The starting design was a 75-residue minibinder of three helices, set against a PAS fold-4 domain-containing protein from Viridilinea. Its long first helix lay alongside a long helix of the target, its second reached across to the neighbouring strands and loops, and its third returned to the middle of the target helix.

Target sequence: MSLNECTLLGRLSNELILVCDHDLVVREANELAVQTLGEALLDHSLIELFSPTAQGKGTAFVAELQRLSPTQTTPTWELMLDVPHGNRLLIGLRGGKLPNQGWLIMGGGEPSGISNLYHEVLALNIELTTLIRKLSREQTVLNDRIQRLLEFQEQHDVHHH

Starting binder sequence: MKLNLSKKEAEELKKELEKINEIKDAVNKLAERLREKLQGMVDAGISPEELEEIVEANFSNEKVKAIVFNIVKEL

Predicted starting complex, target first:
């Protein structure tokens, strides 16, 4: 598959596309993959994309890739990736063997059930943070009002002595 | 020592407390929705280590993180 065909396929499918050589070193990546994972992925091993906690699962995914016959593909694996700026991305990856002894890795296409749940969790984090900040502000206002009322009463009690 | 309040002061404090309680109820409802989604991820095979990494990477408010880690511990 040429670079132009890989780029076009990636744009039409809205998926990340990686092409690895026989040593599973990433040699080509479509525009979406570079934008998502960073240019530093090129010329590095595929395993280096996985977060520290996903290394065992990532190693198992690579082992499955290496066991594929020319007509087989992997199922979708949900894997945590390191992405630029210290971020993490939970993404579904699948792969197949290329005629030249390399591999084609695809991901981030149609949302999976886990991917949908992950995005809902992120949305709920934002909502919960907003409410917690609002709660903290209201509690501070109330506490300040109560404190001022108590201080006023103590001044009056002192004056009666 | 009792806090002696005018009628106006008492009504204002009551309104503020009611607002706080409404926000607390909303927080609890969101936390329960979050629990359901996290349980769904666990049921689908997300490991406890991956779930903890998601929380550490994506949740920045310390009070929110405490709520979420308590949920994760119980899953």
């Amino acid at each position: 598959m040429s670079l132009n065909e890989c780029t076009l396929l990636g744009r039409l499918s809205n998926e990340l596309i990686l092409v690895c050589d026989h040593d599973l070193v990433v040699r080509e990546a479509n525009e979406l993959a570079v934008q998502t994972l960073g240019e530093a992925l090129l010329d590095h091993s595929l395993i280096e994309l996985f977060s520290p906690t996903a290394q065992g699962k990532g190693t198992a995914f690579v082992a499955e890739l290496q066991r594929l016959s020319p007509t087989q593909t992997t199922p979708t694996w949900e894997l945590m990736l390191d992405v630029p700026h210290g971020n993490r991305l939970l993404i579904g990856l699948r792969g197949g063997k290329l005629p030249n002894q390399g591999w084609l890795i695809m991901g981030g296409g149609e949302p999976s059930g886990i991917s949908n749940l992950y995005h809902e969790v992120l949305a709920l984090n934002i909502e919960l943070t907003t409410l917690i900040r609002k709660l903290s502000r209201e509690q501070t206002v109330l506490n300040d009002r109560i404190q001022r009322l108590l201080e006023f009463q103590e001044q009056h009690d002192v004056h009666h002595h | 020592m009792k806090l002696n309040l005018s009628k106006k002061e008492a009504e204002e404090l009551k309104k503020e407390l009611e607002k706080i309680n409404e926000i607390k109820d909303a927080v609890n409802k969101l936390a329960e929705r979050l629990r359901e989604k996290l349980q769904g991820m666990v049921d689908a095979g997300i490991s406890p280590e991956e779930l903890e990494e998601i929380v550490e990477a994506n949740f920045s408010n310390e009070k929110v993180k405490a709520i979420v880690f308590n949920i994760v511990k119980e899953l």

Binder residues Ile20, Ile23, Val27, Leu30, Leu34, Leu38 and Met41 formed a hydrophobic stripe facing a leucine-rich surface, while binder Lys19, Lys37, Glu50 and Glu53 supplied salt bridges. All structures and binding changes here were computed predictions, not measurements. Each design was made from the running best, initially the starting binder.

Carrying p.Glu16Gln, the binder was predicted to bind about as well as the running best. In the first helix, Glu16 had rested on target Leu142, close to the like charge of target Glu138. Glutamine kept the contact without the charge, and binder Glu12 gained a salt bridge to target Arg145. These apparent benefits brought no clear advantage, and the replacement was not kept.

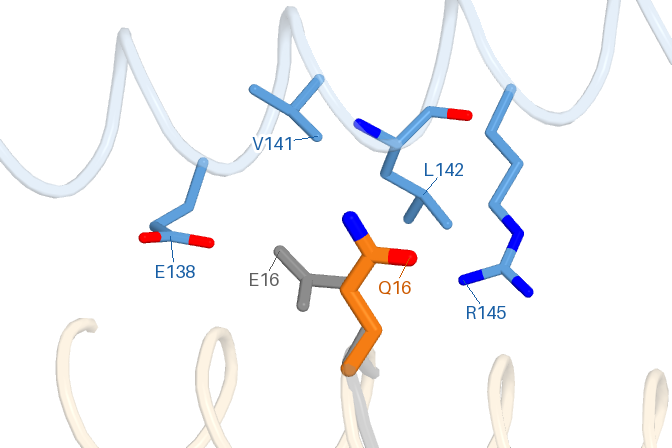
The p.Glu16Gln site, with the old side chain in gray, the new in orange, and target Glu138, Val141, Leu142 and Arg145 in blue. Here and below, any dashes link polar atoms that lie close in one sampled model; the discussion ignores those that don't recur across predictions.

Under the p.Glu53Asp variant, the modelled interaction was essentially unaffected. Glu53, in the second helix, had hydrogen-bonded to target Ser51 and Thr53 and paired with target Arg88. The shorter aspartate preserved these bonds and no longer sat close to target Asp82, suggesting that this repulsion had cost little. Glutamate stayed.

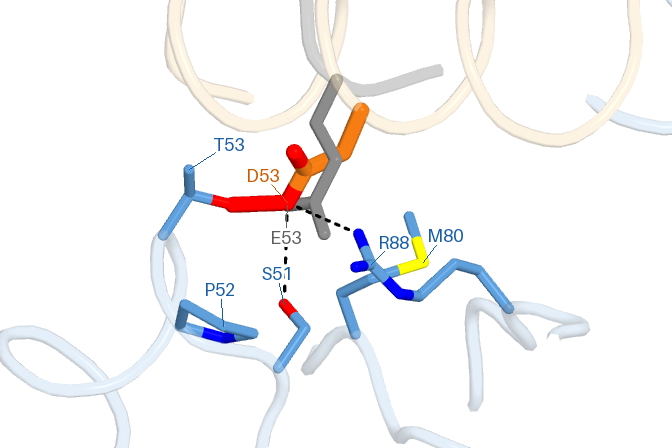
The p.Glu53Asp replacement beside target Ser51, Thr53 and Arg88.

Introduced into the running best, p.Met41Phe produced no net change in predicted binding. Late in the first helix, methionine had touched target Leu117 and Tyr118, and the aromatic ring reached target Leu90 and Ile114 as well. Among other shifts, binder Leu38 lost target Val121, so gains and losses may have cancelled. The design was set aside.

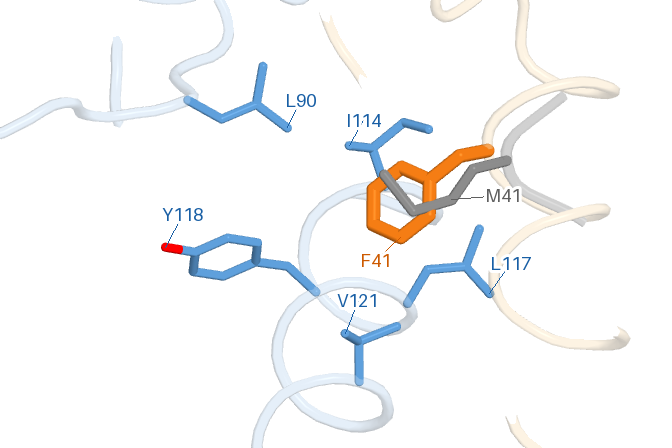
The p.Met41Phe replacement among target Leu90, Ile114, Leu117, Tyr118 and Val121.

With p.Glu49Arg, the binder was about unchanged in computed binding. Glutamate in the second helix had only grazed target Thr53, whereas arginine leaned against it but found no salt-bridge partner on the target. The running best stood.

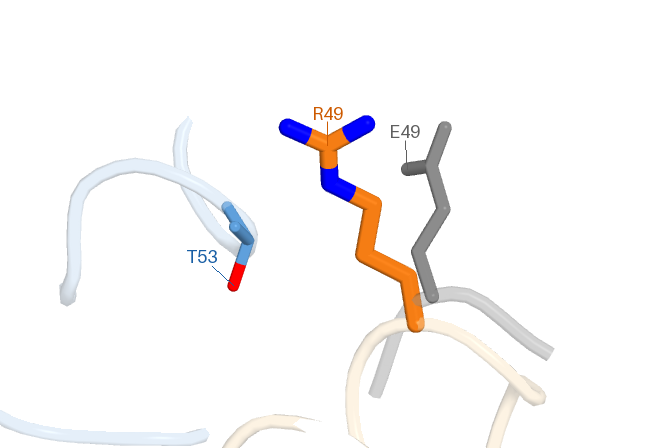
The p.Glu49Arg replacement next to target Thr53.

Under the paired replacements p.Ile54Met and p.Ala57Gly, interaction with the target was predicted to be favoured. Both lay in the second helix. Methionine kept isoleucine's partners, target Met80 and Tyr118, while glycine largely gave up alanine's contact with target Arg88. Binder Asn58 now lay against that arginine and hydrogen-bonded to its backbone, losing a bond to target Asn125, and binder Glu53 gained a bond to the backbone of target Thr53. A flexible side chain and a smaller neighbour may have let the helix settle differently, though neither could be credited alone. This design became the running best.

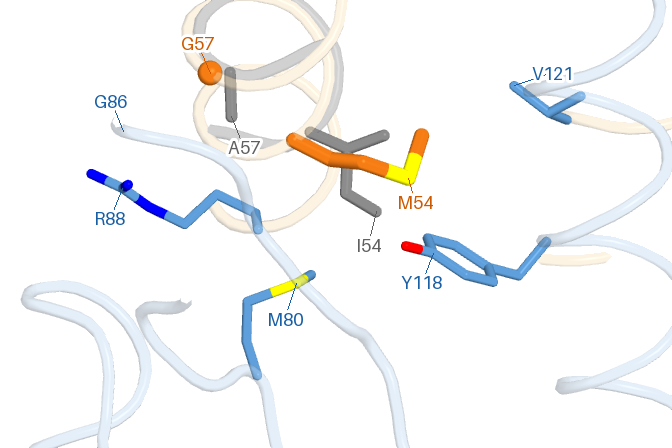
The p.Ile54Met and p.Ala57Gly replacements with target Met80, Gly86, Arg88 and Tyr118.

Introduced together, p.Ala44Asn and p.Glu53Asp produced no net change in modelled binding. At the end of the first helix, asparagine met target Ile114 just as alanine had. Aspartate retained the salt bridge to target Arg88 but lost the bond to the backbone of target Thr53. Neither was carried forward.

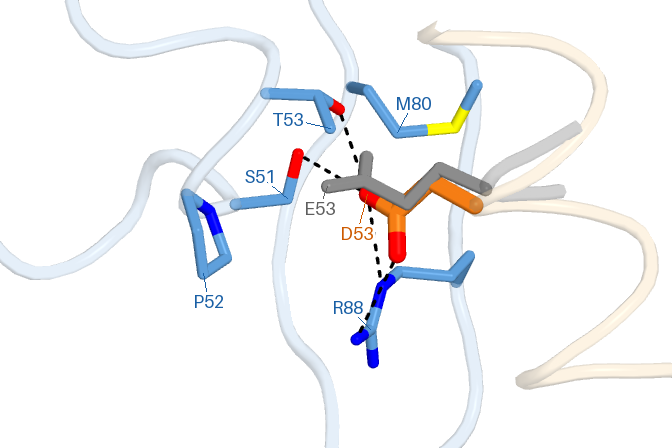
The p.Glu53Asp member of the pair, with target Ser51, Thr53 and Arg88.

Carrying p.Glu53Asp alone, the binder was predicted to be level with the running best. The backbone bond to target Thr53 again disappeared, and binder Glu50 came against that threonine, perhaps in compensation. Either acid seemed to serve, and Asn44 had evidently mattered little in the preceding design. Glutamate was retained.

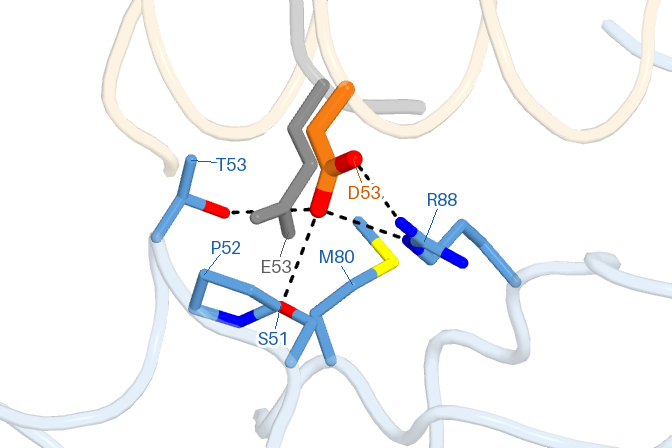
The single p.Glu53Asp replacement near target Ser51, Pro52, Thr53, Met80 and Arg88.

Under p.Leu5Phe, the computed interaction was much the same. In the binder's N-terminal loop, phenylalanine turned a glancing touch on target Leu149 into a fuller contact. Added surface at this far edge appeared to be worth little, and it was not adopted.

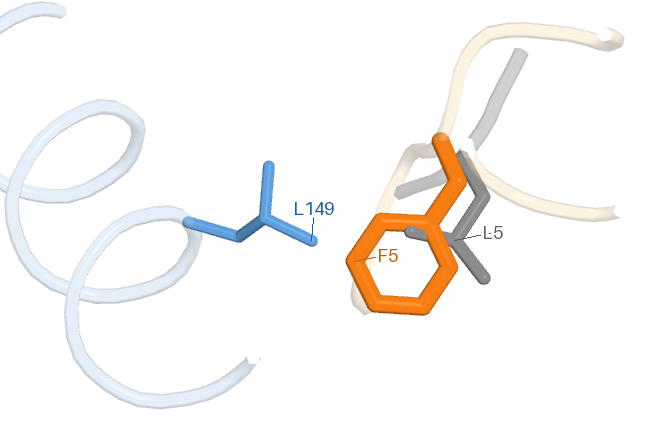
The p.Leu5Phe replacement beside target Leu149.

Introduced into the running best, p.Phe59Tyr produced a loss in predicted binding. From the loop between the second and third helices, phenylalanine had pressed against target Val121 and Asn125. Tyrosine held no consistent contact with the target, and binder Asn58 lost target Leu122. A buried hydroxyl needs both room and a hydrogen-bond partner, and this site may have lacked one or both. Phenylalanine stayed.

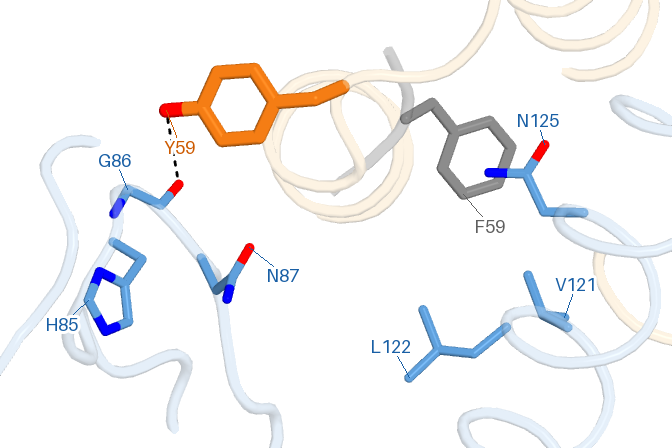
The p.Phe59Tyr replacement with target His85, Gly86, Asn87, Val121, Leu122 and Asn125.

Bearing p.Val27Ala and p.Ile67Val, the binder was about unchanged in expected binding. Val27, midway along the first helix, had touched target Leu128, Leu131 and Ile132, of which alanine reached only Leu131. In the third helix, Ile67 had been marginal to the interface, and valine withdrew from it. The trimming was tolerated but not kept.

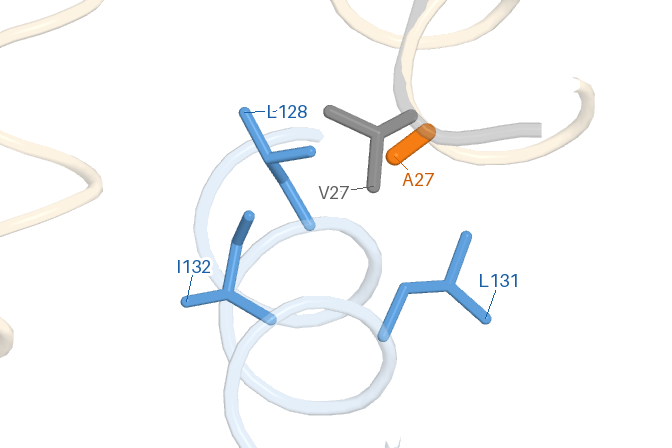
The p.Val27Ala replacement facing target Leu128, Leu131 and Ile132.

Under the p.Asn61Trp variant, the modelled interaction was disfavoured. This loop asparagine had skimmed target Thr129, Ile132 and Arg133, and tryptophan lay firmly against them. However, binder Val64 lost target Ile132 and binder Val27 lost target Leu128. The bulky ring may have made its contacts at its neighbours' expense, and the design was dropped.

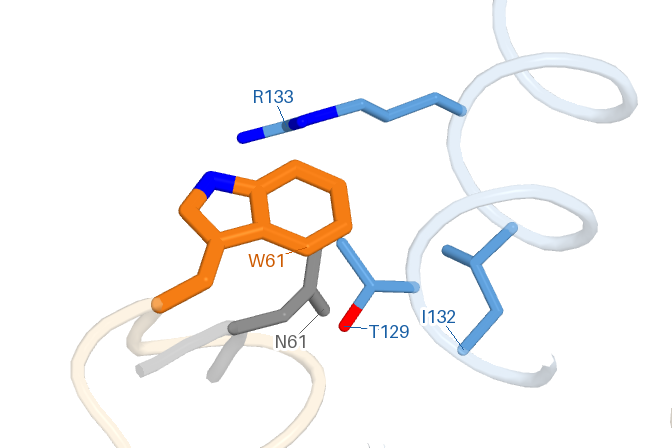
The p.Asn61Trp replacement beside target Thr129, Ile132 and Arg133.

Placed in the running best, p.Leu34Met produced a gain in predicted binding and was carried forward. Methionine in the first helix touched target Val121 and Leu124, as leucine had, while binder Val27 lost target Leu128. The contacts did not explain the gain, although an unbranched chain might have fitted this hydrophobic surface more easily.

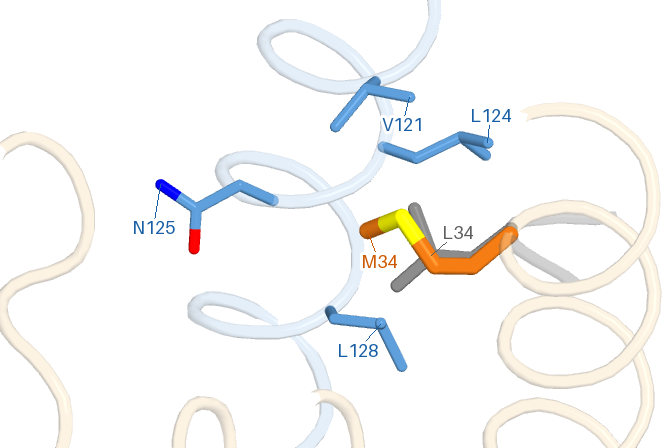
The p.Leu34Met replacement among target Val121, Leu124, Asn125 and Leu128.

Carrying p.Leu30Ala, the binder was computed to bind much as before. Leucine had spanned target Glu127, Leu128 and Leu131, and alanine kept only Leu128. Nearby in the first helix, binder Ala26 met target Leu131 and binder Arg33 formed a salt bridge with target Glu127, possibly making up the difference. Leucine remained.

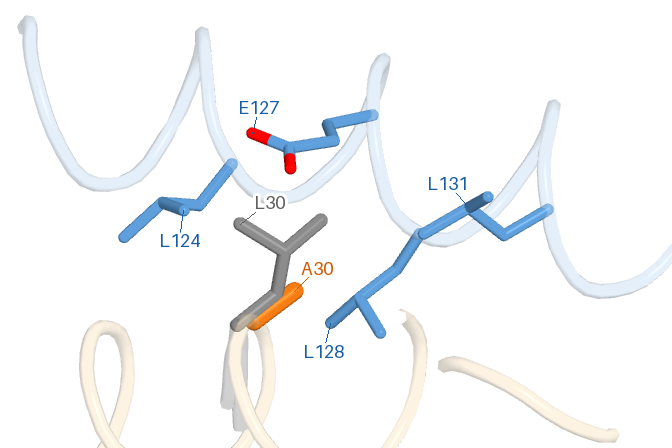
The p.Leu30Ala replacement opposite target Leu124, Glu127, Leu128 and Leu131.

Under p.Glu53Asp combined with p.Asn61Gln, the predicted interaction was essentially unaffected. Aspartate again gave up the backbone bond to target Thr53. Glutamine rested on target Thr129 without costing binder Val64 a contact, consistent with bulk having been tryptophan's difficulty. Neither replacement was kept.

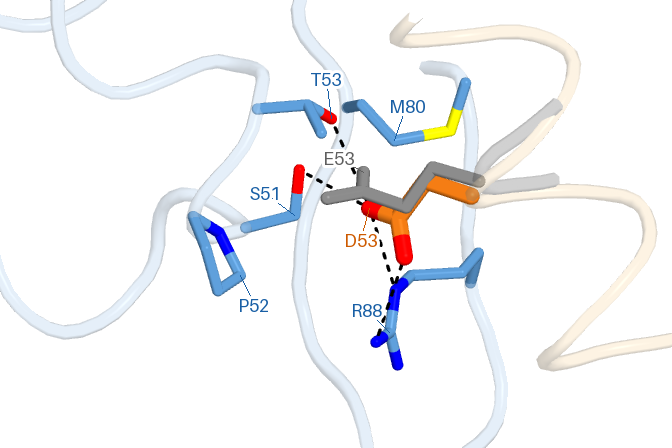
The p.Glu53Asp site in this pair, with target Ser51, Thr53, Met80 and Arg88.

Introduced into the running best, p.Ala44Arg produced a gain in modelled binding. Alanine had touched only target Ile114. Arginine kept that contact, added target Gly113 and formed a salt bridge with Glu78 on a target strand, while binder Met41 gained target Leu90, Ile114 and Val121. Since asparagine had made no evident difference here, arginine's reach and positive charge were the likely cause. The design became the running best.

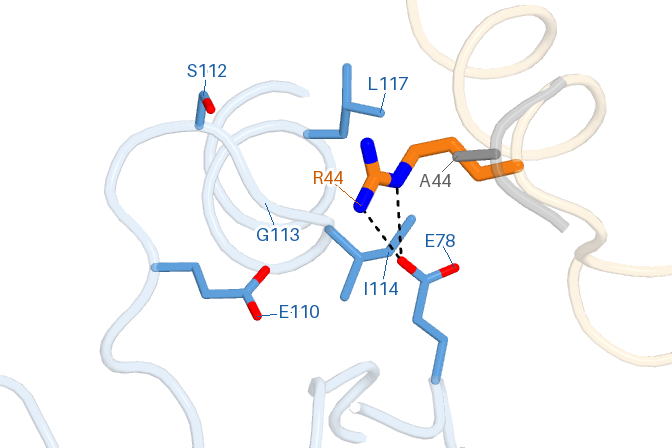
The p.Ala44Arg replacement with target Glu78, Gly113, Ile114 and Leu117.

With p.Phe59Thr, the binder was greatly impaired in predicted binding. Threonine still touched target Asn125 but no longer reached target Val121, and binder Met41 lost its newly acquired contacts. Taken with the tyrosine design, this suggested that the site needed a side chain both large and wholly nonpolar. The replacement was discarded.

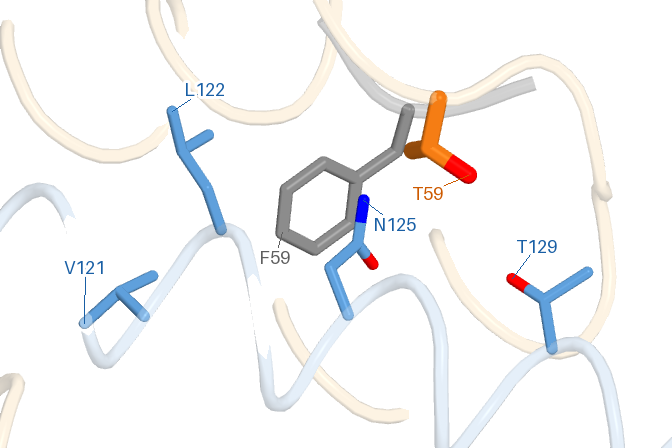
The p.Phe59Thr replacement near target Val121, Leu122, Asn125 and Thr129.

Under p.Gly57Gln together with p.Val64His, the computed interaction was strongly disfavoured. Glutamine reached target Arg88, which glycine had not. In the third helix, histidine hydrogen-bonded to target Thr129 but abandoned valine's contacts with target Leu128 and Ile132, and binder Met34 and Met41 also lost contacts. Crowding at binder position 57, polarity at 64, or both could have been responsible. Neither was retained.

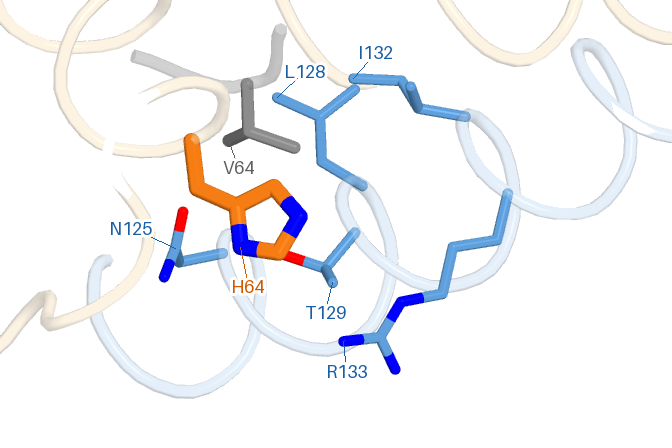
The p.Val64His replacement among target Leu128, Thr129 and Ile132.

Made in the running best, p.Leu38Ile produced a loss in predicted binding. Both isomers touched target Val121, but binder Arg44 lost its salt bridge to target Glu78, and binder Met41 and Ile46 parted from target Leu90. Branching nearer the backbone may have shifted the end of the first helix. Leucine was kept.

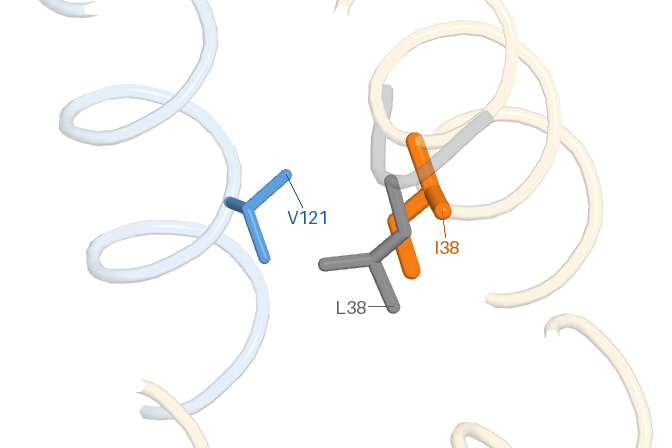
The p.Leu38Ile replacement beside target Val121.

The best design overall thus carried p.Leu34Met, p.Ala44Arg, p.Ile54Met and p.Ala57Gly. It was predicted to bind far better than the starting design, and its interface was modelled with confidence.

Final binder sequence: MKLNLSKKEAEELKKELEKINEIKDAVNKLAERMREKLQGMVDRGISPEELEEMVEGNFSNEKVKAIVFNIVKEL

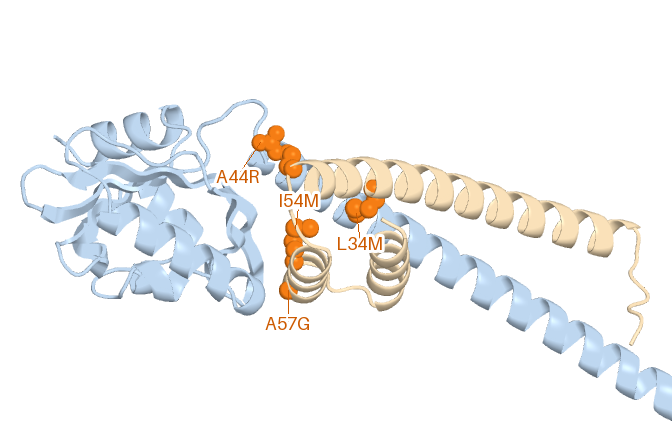
The whole final complex, with the target in pale blue, the binder in pale orange and the side chains that differed from the start as orange spheres.

For this target, the predictions favoured a closely fitted hydrophobic cluster around target Tyr118 and Val121. On the binder, that meant flexible methionine at 34, leucine at 38, methionine or phenylalanine at 41, and phenylalanine at 59, with Met54 and Gly57 supported as a pair. Around the cluster they favoured a long, positive side chain at binder position 44 to reach target Glu78, and accepted either acid at 53 opposite target Arg88. Nonpolar binder Val64 covered target Leu128 and Ile132, whereas binder positions 27 and 30 tolerated trimming, and the replacements at 5, 16 and 49 offered little. The binder changes they counselled against were a hydroxyl-bearing or small side chain at 59, isoleucine at 38, a bulky ring at 61, and glutamine at 57 combined with histidine at 64.